Target, the ThiamineS protein from Staphylothermus: MIKVMILPDRKTLIVDKKSIKAKKLLDLLGIDDPDSVALVINDRVIDLDREGENMIKERDKVLMIRQAIGG

Starting binder, a nanobody (VHH) of 125 residues: QVQLVESGGGLVQTGGSLRLSCAASGRTDGIILTGWFRQAPGKEREFVSSISFLGGGTFYANSVKGRFTISRDNAKNTVYLQMNSLKAEDTAVYYCAAYSLGGKTNDDDWAYNYWGQGTQVTVSS

The site on the target combines hydrophobic strand residues, including Met5, Leu7, Val40, Leu63 and Ile65, with the charged Lys3 and Arg10. Nearby loops add Pro8, Asp9, Asp43, Val45, Lys61 and Gln67. The nanobody meets this surface with its three binding loops, CDR1 to CDR3, and part of its framework. Numbering is sequential along each chain and follows no antibody scheme.

Every structure and binding outcome here is computed, and nothing has been measured. Each mutant is built on, and compared with, the best design so far, which we call the template.

## S52G+Y112V

In the S52G+Y112V mutant, predicted recognition of the target is far poorer. In the template, CDR2's Ser52 hydrogen-bonds to the target's Gln67. CDR3's Tyr112 lies against the target's Leu7, Pro8 and Arg10 and hydrogen-bonds to the Pro8 backbone. Neither replacement has a hydroxyl, but the mutant yields no reliable complex, and the blame cannot be divided between the mutations.

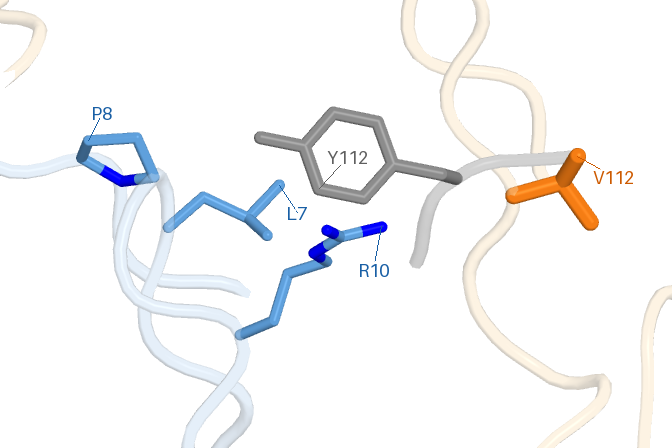
Y112V beside the target's Leu7, Pro8 and Arg10, with the old side chain gray, the new one orange and target residues blue. Throughout, dashed lines are the polar contacts of just the one model drawn; only those that persist from model to model count as bonds in the text.

## Y99G

Y99G greatly weakens predicted binding. Tyr99, in CDR3, covers the target's Val40, Leu63 and Ile65 and hydrogen-bonds to Asp43. With glycine, the binder's placement becomes uncertain. Removing the side chain probably costs both the packing and the polar anchor, and may loosen the loop.

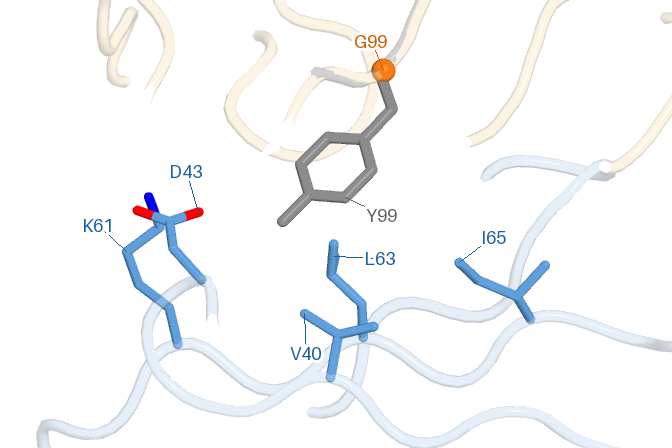
Y99G with the target's Val40, Asp43, Lys61, Leu63 and Ile65.

## F59W

The F59W mutant probably binds less strongly, according to the prediction. Phe59, in CDR2, rests against the target's Pro8, Arg66 and Gln67. Tryptophan is also aromatic, but its double ring may be too wide for this spot. No dependable model of the complex is available to confirm that.

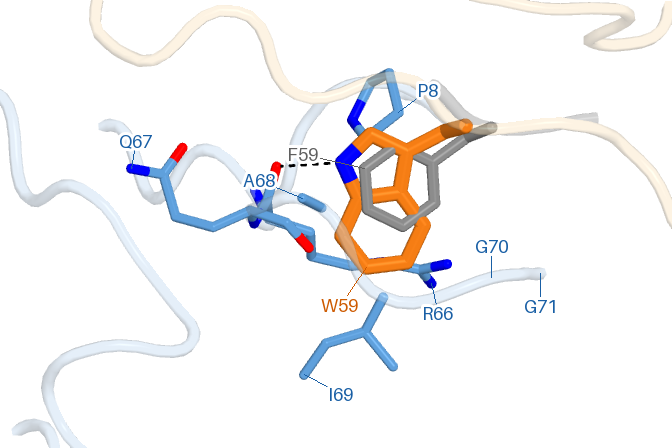
F59W with the target's Pro8 and the stretch from Arg66 to Gly71.

## A111V

Next comes A111V, which is predicted to hurt binding. The methyl group of Ala111, in CDR3, touches the target's Leu7. Valine might seem a natural partner for leucine, yet the mutant has no well-defined docking position. Its branched side chain may need more room than there is.

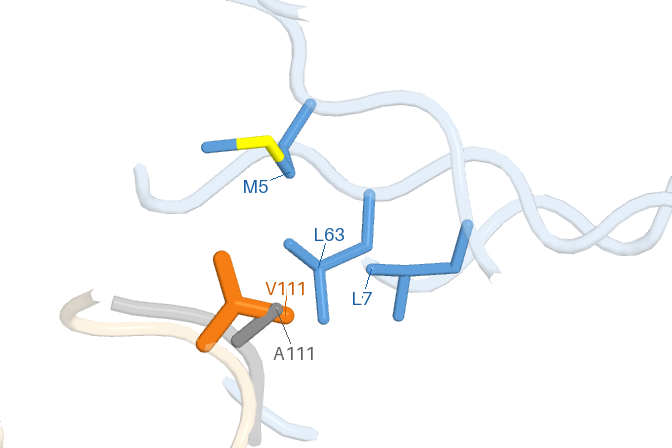
A111V near the target's Met5, Leu7 and Leu63.

## W110L

Set against the template, W110L is about equal in predicted binding. CDR3's Trp110 spreads over the target's Lys3, Met5 and Lys61, whereas leucine only grazes Met5 and Arg10. The binder's Asp109 also switches its salt bridge from the target's Arg10 to Lys3. The contacts do not explain why losing so much packing costs so little. The template keeps tryptophan.

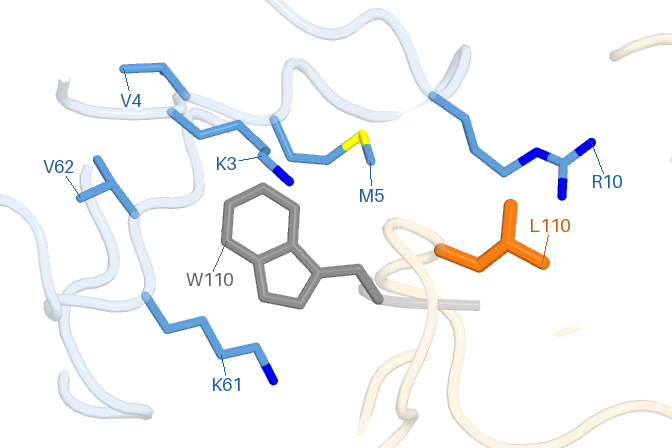
W110L with the target's Lys3, Val4, Met5, Arg10, Lys61 and Val62.

## Y112N

The Y112N mutant is expected to associate with the target far less readily, and its bound position is unresolved. Asparagine can form hydrogen bonds, but it is too short to copy the way tyrosine spans the target's Leu7, Pro8 and Arg10 and reaches the Pro8 backbone. This single mutation suggests that losing Tyr112 could be enough to explain the earlier double mutant.

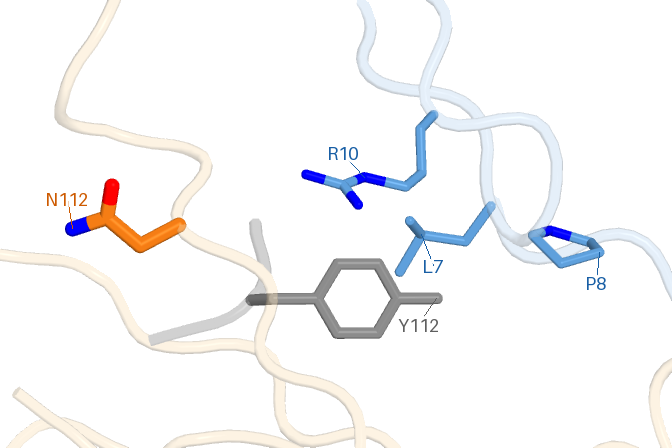
Y112N beside the target's Leu7, Pro8 and Arg10.

## G102P

With G102P, modelled recognition of the target is poorer. Gly102, in CDR3, only brushes the target's Asp43, and the proline version gives no trustworthy complex. The cause may lie in the backbone, since proline restricts the shape of the loop and has no amide hydrogen to offer an aspartate.

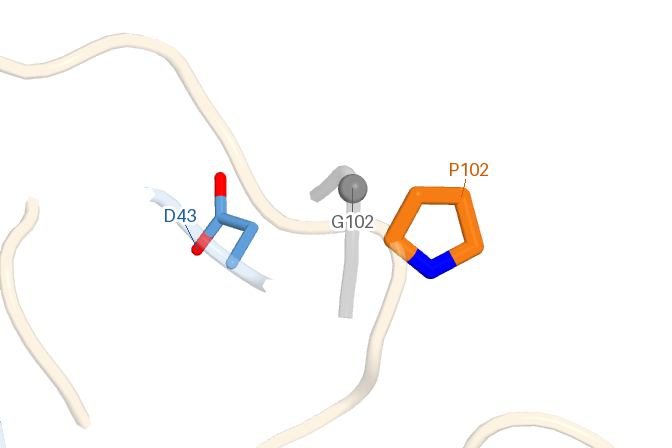
G102P next to the target's Asp43.

## L101F

L101F improves predicted binding. Both the old and new CDR3 side chains lie against the target's Asp43 and Val45, but the broader ring seems to reseat the loop. The binder's Gly102 backbone now hydrogen-bonds to Asp43, Asp107 forms a salt bridge with the target's Lys61, and Tyr99 reaches its Leu7.

These gains apparently outweigh losses in CDR1, where Ile32 and Leu33 leave the target's Ile65, and Leu33 also leaves Leu7. This mutant becomes the template.

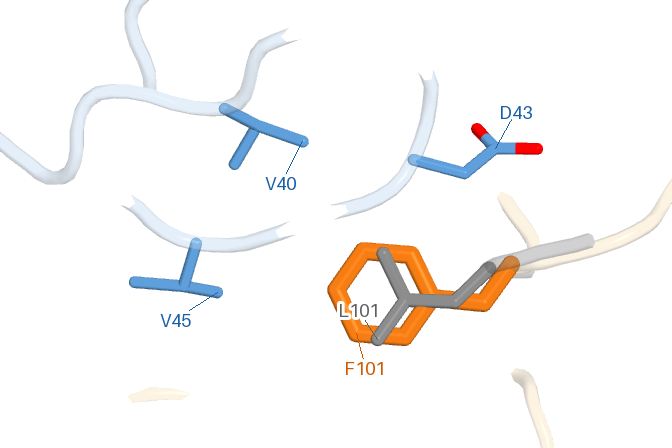
L101F with the target's Val40, Asp43 and Val45.

## D108E

The D108E mutant is predicted to bind about as strongly as the template. This CDR3 residue hydrogen-bonds to the target's Lys3 through its backbone, both before and after the mutation. A longer side chain with the same charge therefore has little to alter, and Asp108 stays.

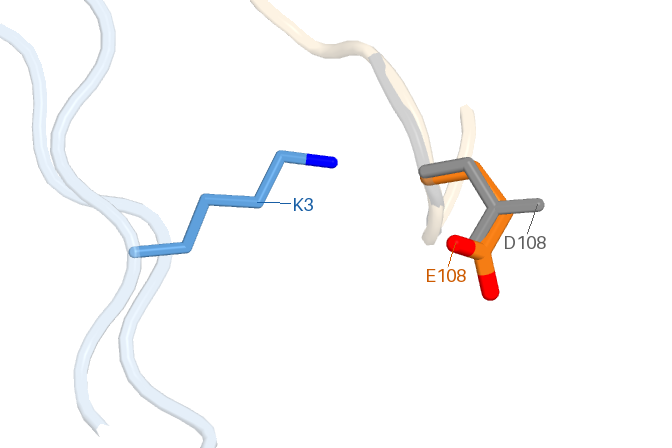
D108E beside the target's Lys3.

## Y99H

Now take Y99H, which helps binding in the prediction. In the current template, Tyr99 contacts the target's Leu7, Leu63 and Ile65 and hydrogen-bonds to Asp43. Histidine keeps the bond and the Leu63 contact while giving up the rest. Elsewhere, the binder's Leu33 returns to the target's Leu7, and Thr105 settles against its Lys61.

Taken with Y99G, this suggests the position needs a ring that can hydrogen-bond to Asp43, without needing all of tyrosine's bulk. His99 joins the template.

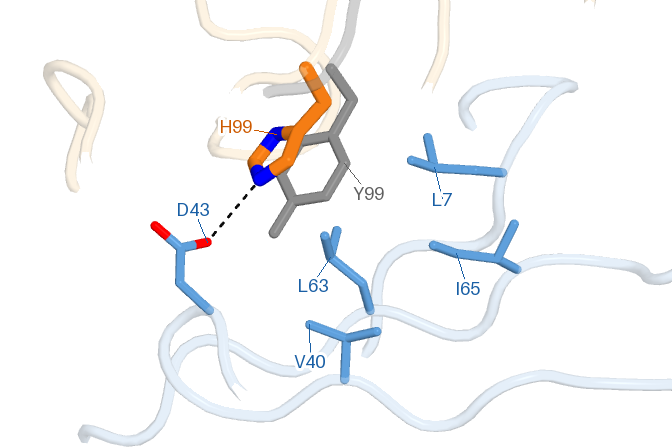
Y99H with the target's Leu7, Val40, Asp43, Leu63 and Ile65.

## S100D

Compared with the template, S100D is far inferior in computed binding. Ser100, in CDR3, makes only glancing contact with the target's Asp43, and the mutant cannot be placed reliably. A new negative charge near that aspartate may be repelled, or may disturb the loop between the binder's His99 and Phe101.

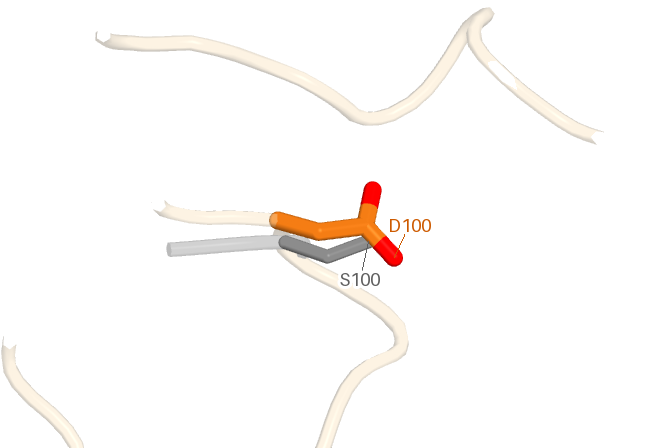
S100D, with no target residue close enough to be drawn.

## D107Y

D107Y is expected to make the binder associate much less readily. CDR3's Asp107 forms a salt bridge with the target's Lys61, while the uncharged tyrosine merely skims its Lys3 and Arg59. The binder also loses the His99 hydrogen bond to Asp43, the Thr105 contact with Lys61 and the Phe59 contact with Ala68. The charge pair probably holds much of the loop in place.

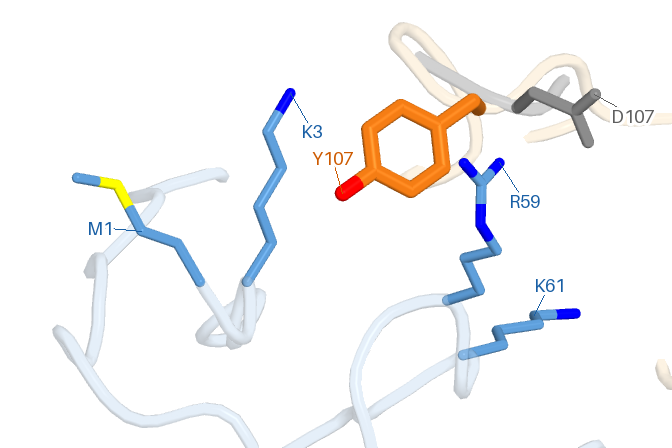
D107Y with the target's Met1, Lys3, Arg59 and Lys61.

## L33I

In the L33I mutant, predicted recognition is better. Leucine and isoleucine at this CDR1 position both touch the target's Leu7 and Pro8. Meanwhile, the binder's Thr105 loses a hydrogen bond to the target's Lys61, and framework Trp115 loses contact with its Arg10. The contacts do not account for the gain, though isoleucine's earlier branch point may fit more snugly. Ile33 is carried forward.

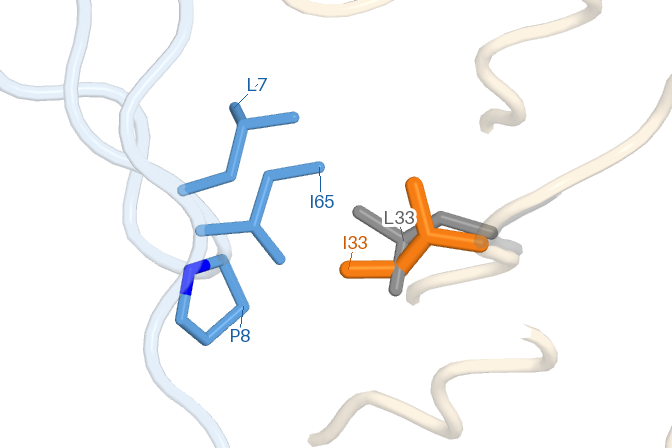
L33I with the target's Leu7, Pro8 and Ile65.

## T105S

T105S has essentially no effect on predicted binding. Thr105, in CDR3, is now only lightly in touch with the target's Lys61, and serine forms a hydrogen bond to it. Such a bond may be worth little when water competes for both partners. The template retains threonine.

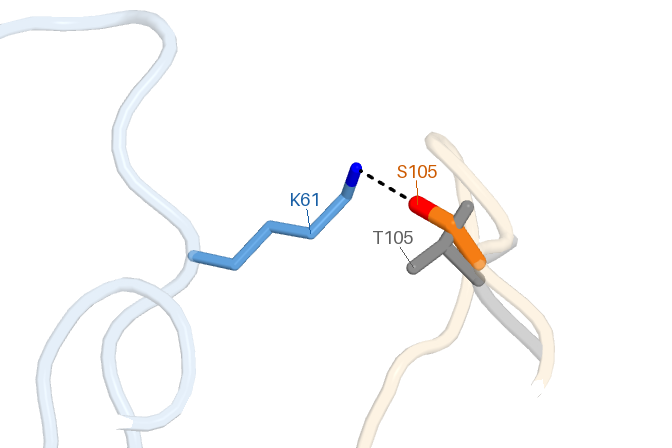
T105S beside the target's Lys61.

## D109Y

The D109Y mutant is predicted to bind far less strongly. CDR3's Asp109 forms a salt bridge with the target's Arg10, which tyrosine hardly reaches. The binder's Ile32 and Ala111 pick up contacts with the target's Ile65 and Leu7, but Phe47 leaves Asp9, Phe101 leaves Val45, and His99 loses its bond to Asp43. Without the charge pair, the whole interface appears to shift.

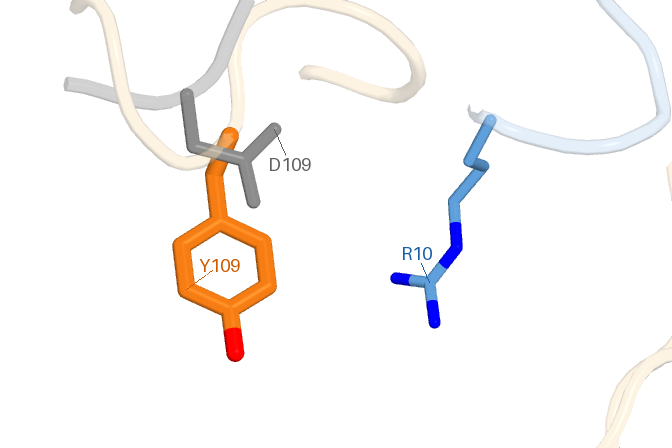
D109Y near the target's Arg10, with the old binder laid onto the new pose.

## A111V on the current template

Let's return to A111V, which this time hurts predicted binding severely. The binder's Ala111 now sits against the target's Met5 and Arg10, and valine again leaves the complex poorly defined. Seeing a loss in both settings strengthens the inference that space here is tight.

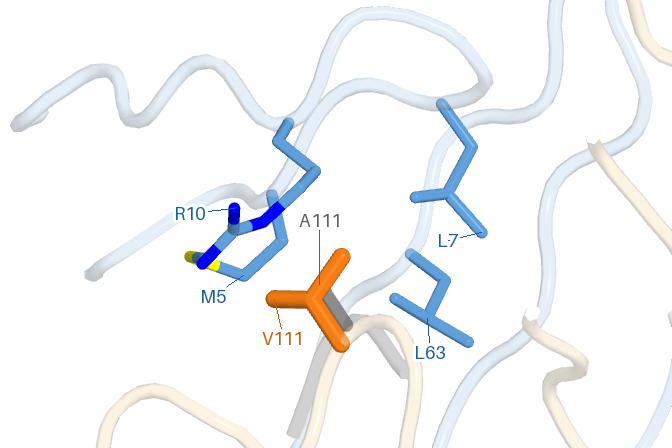
A111V with the target's Met5, Leu7, Arg10 and Leu63.

## S50G+S52N

Against the template, S50G+S52N comes out superior in computed binding. In CDR2, Ser50 rests on the target's Pro8, and glycine keeps only a faint contact. Ser52 by now scarcely meets the target's Gln67, whereas the longer asparagine hydrogen-bonds to the backbone of Arg66. The binder also regains the Thr105 bond to Lys61 and the Trp115 contact with Arg10.

The new backbone bond is a plausible contributor, but neither mutation is tried alone, so the credit belongs to the pair. Both enter the template.

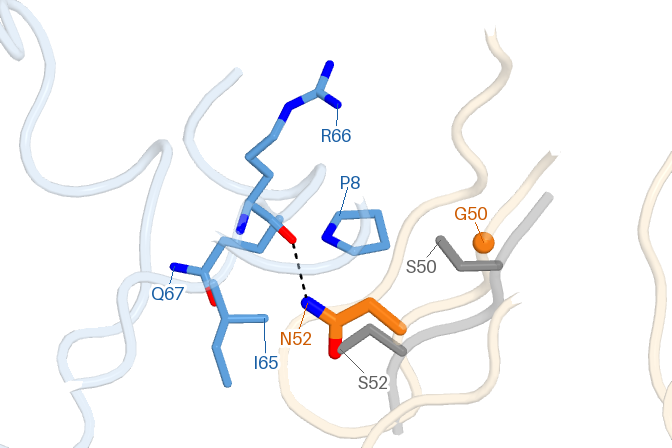
S50G+S52N with the target's Pro8, Ile65, Arg66 and Gln67.

## D109Q

The D109Q mutant is expected to associate far less readily. The binder's Asp109 touches the target's Met5 and pairs with Arg10, while glutamine makes no lasting contact. Binder hydrogen bonds also disappear, from Thr105 to Lys61, Asp108 to Lys3 and Trp110 to the Val62 backbone, although Trp110 gains packing against Val62. Since neither glutamine nor tyrosine can stand in, the negative charge is probably what matters.

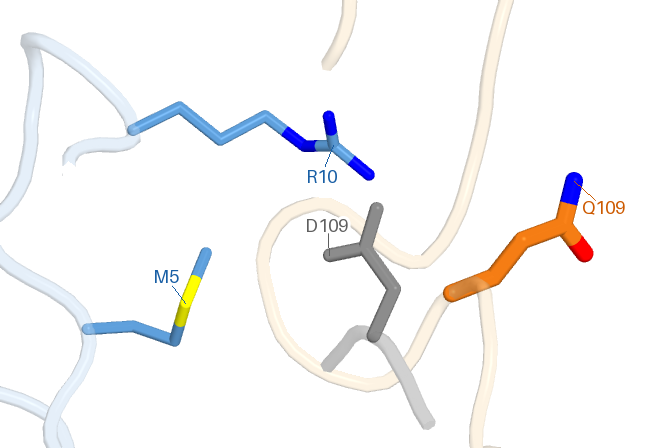
D109Q with the target's Met5 and Arg10.

## The final design

The best design is L33I+S50G+S52N+Y99H+L101F. It is predicted to bind far better than the starting nanobody, and its interface is modelled with confidence.

Final sequence: QVQLVESGGGLVQTGGSLRLSCAASGRTDGIIITGWFRQAPGKEREFVSGINFLGGGTFYANSVKGRFTISRDNAKNTVYLQMNSLKAEDTAVYYCAAHSFGGKTNDDDWAYNYWGQGTQVTVSS

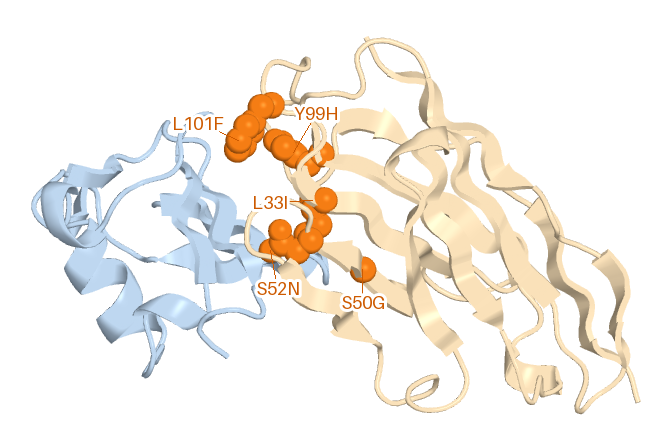
The whole final complex, with the target pale blue, the binder pale orange and side chains that differ from the start as orange spheres.

## What this target wants

The predictions favor a binder whose CDR3 carries most of the interface, with acidic side chains facing the target's basic ones: Asp107 for Lys61 and Asp109 for Arg10. Around the target's Asp43, they favor a compact hydrogen-bonding ring at binder position 99, phenylalanine at 101 and a glycine at 102 that can bond through its backbone.

The target's Leu7 and Pro8 are best met by the binder's Tyr112 and Ile33, with Phe59 bridging from Pro8 to Arg66 and Gln67. In CDR2, Gly50 and Asn52 are favored together. The binder is more forgiving at 105, 108 and 110, where serine, glutamate and leucine, respectively, change little.

The predictions argue against neutralizing binder positions 107 or 109, shrinking Tyr112, or stripping the side chain from 99. They also disfavor an acid at 100, proline at 102, and extra bulk at 59 or 111.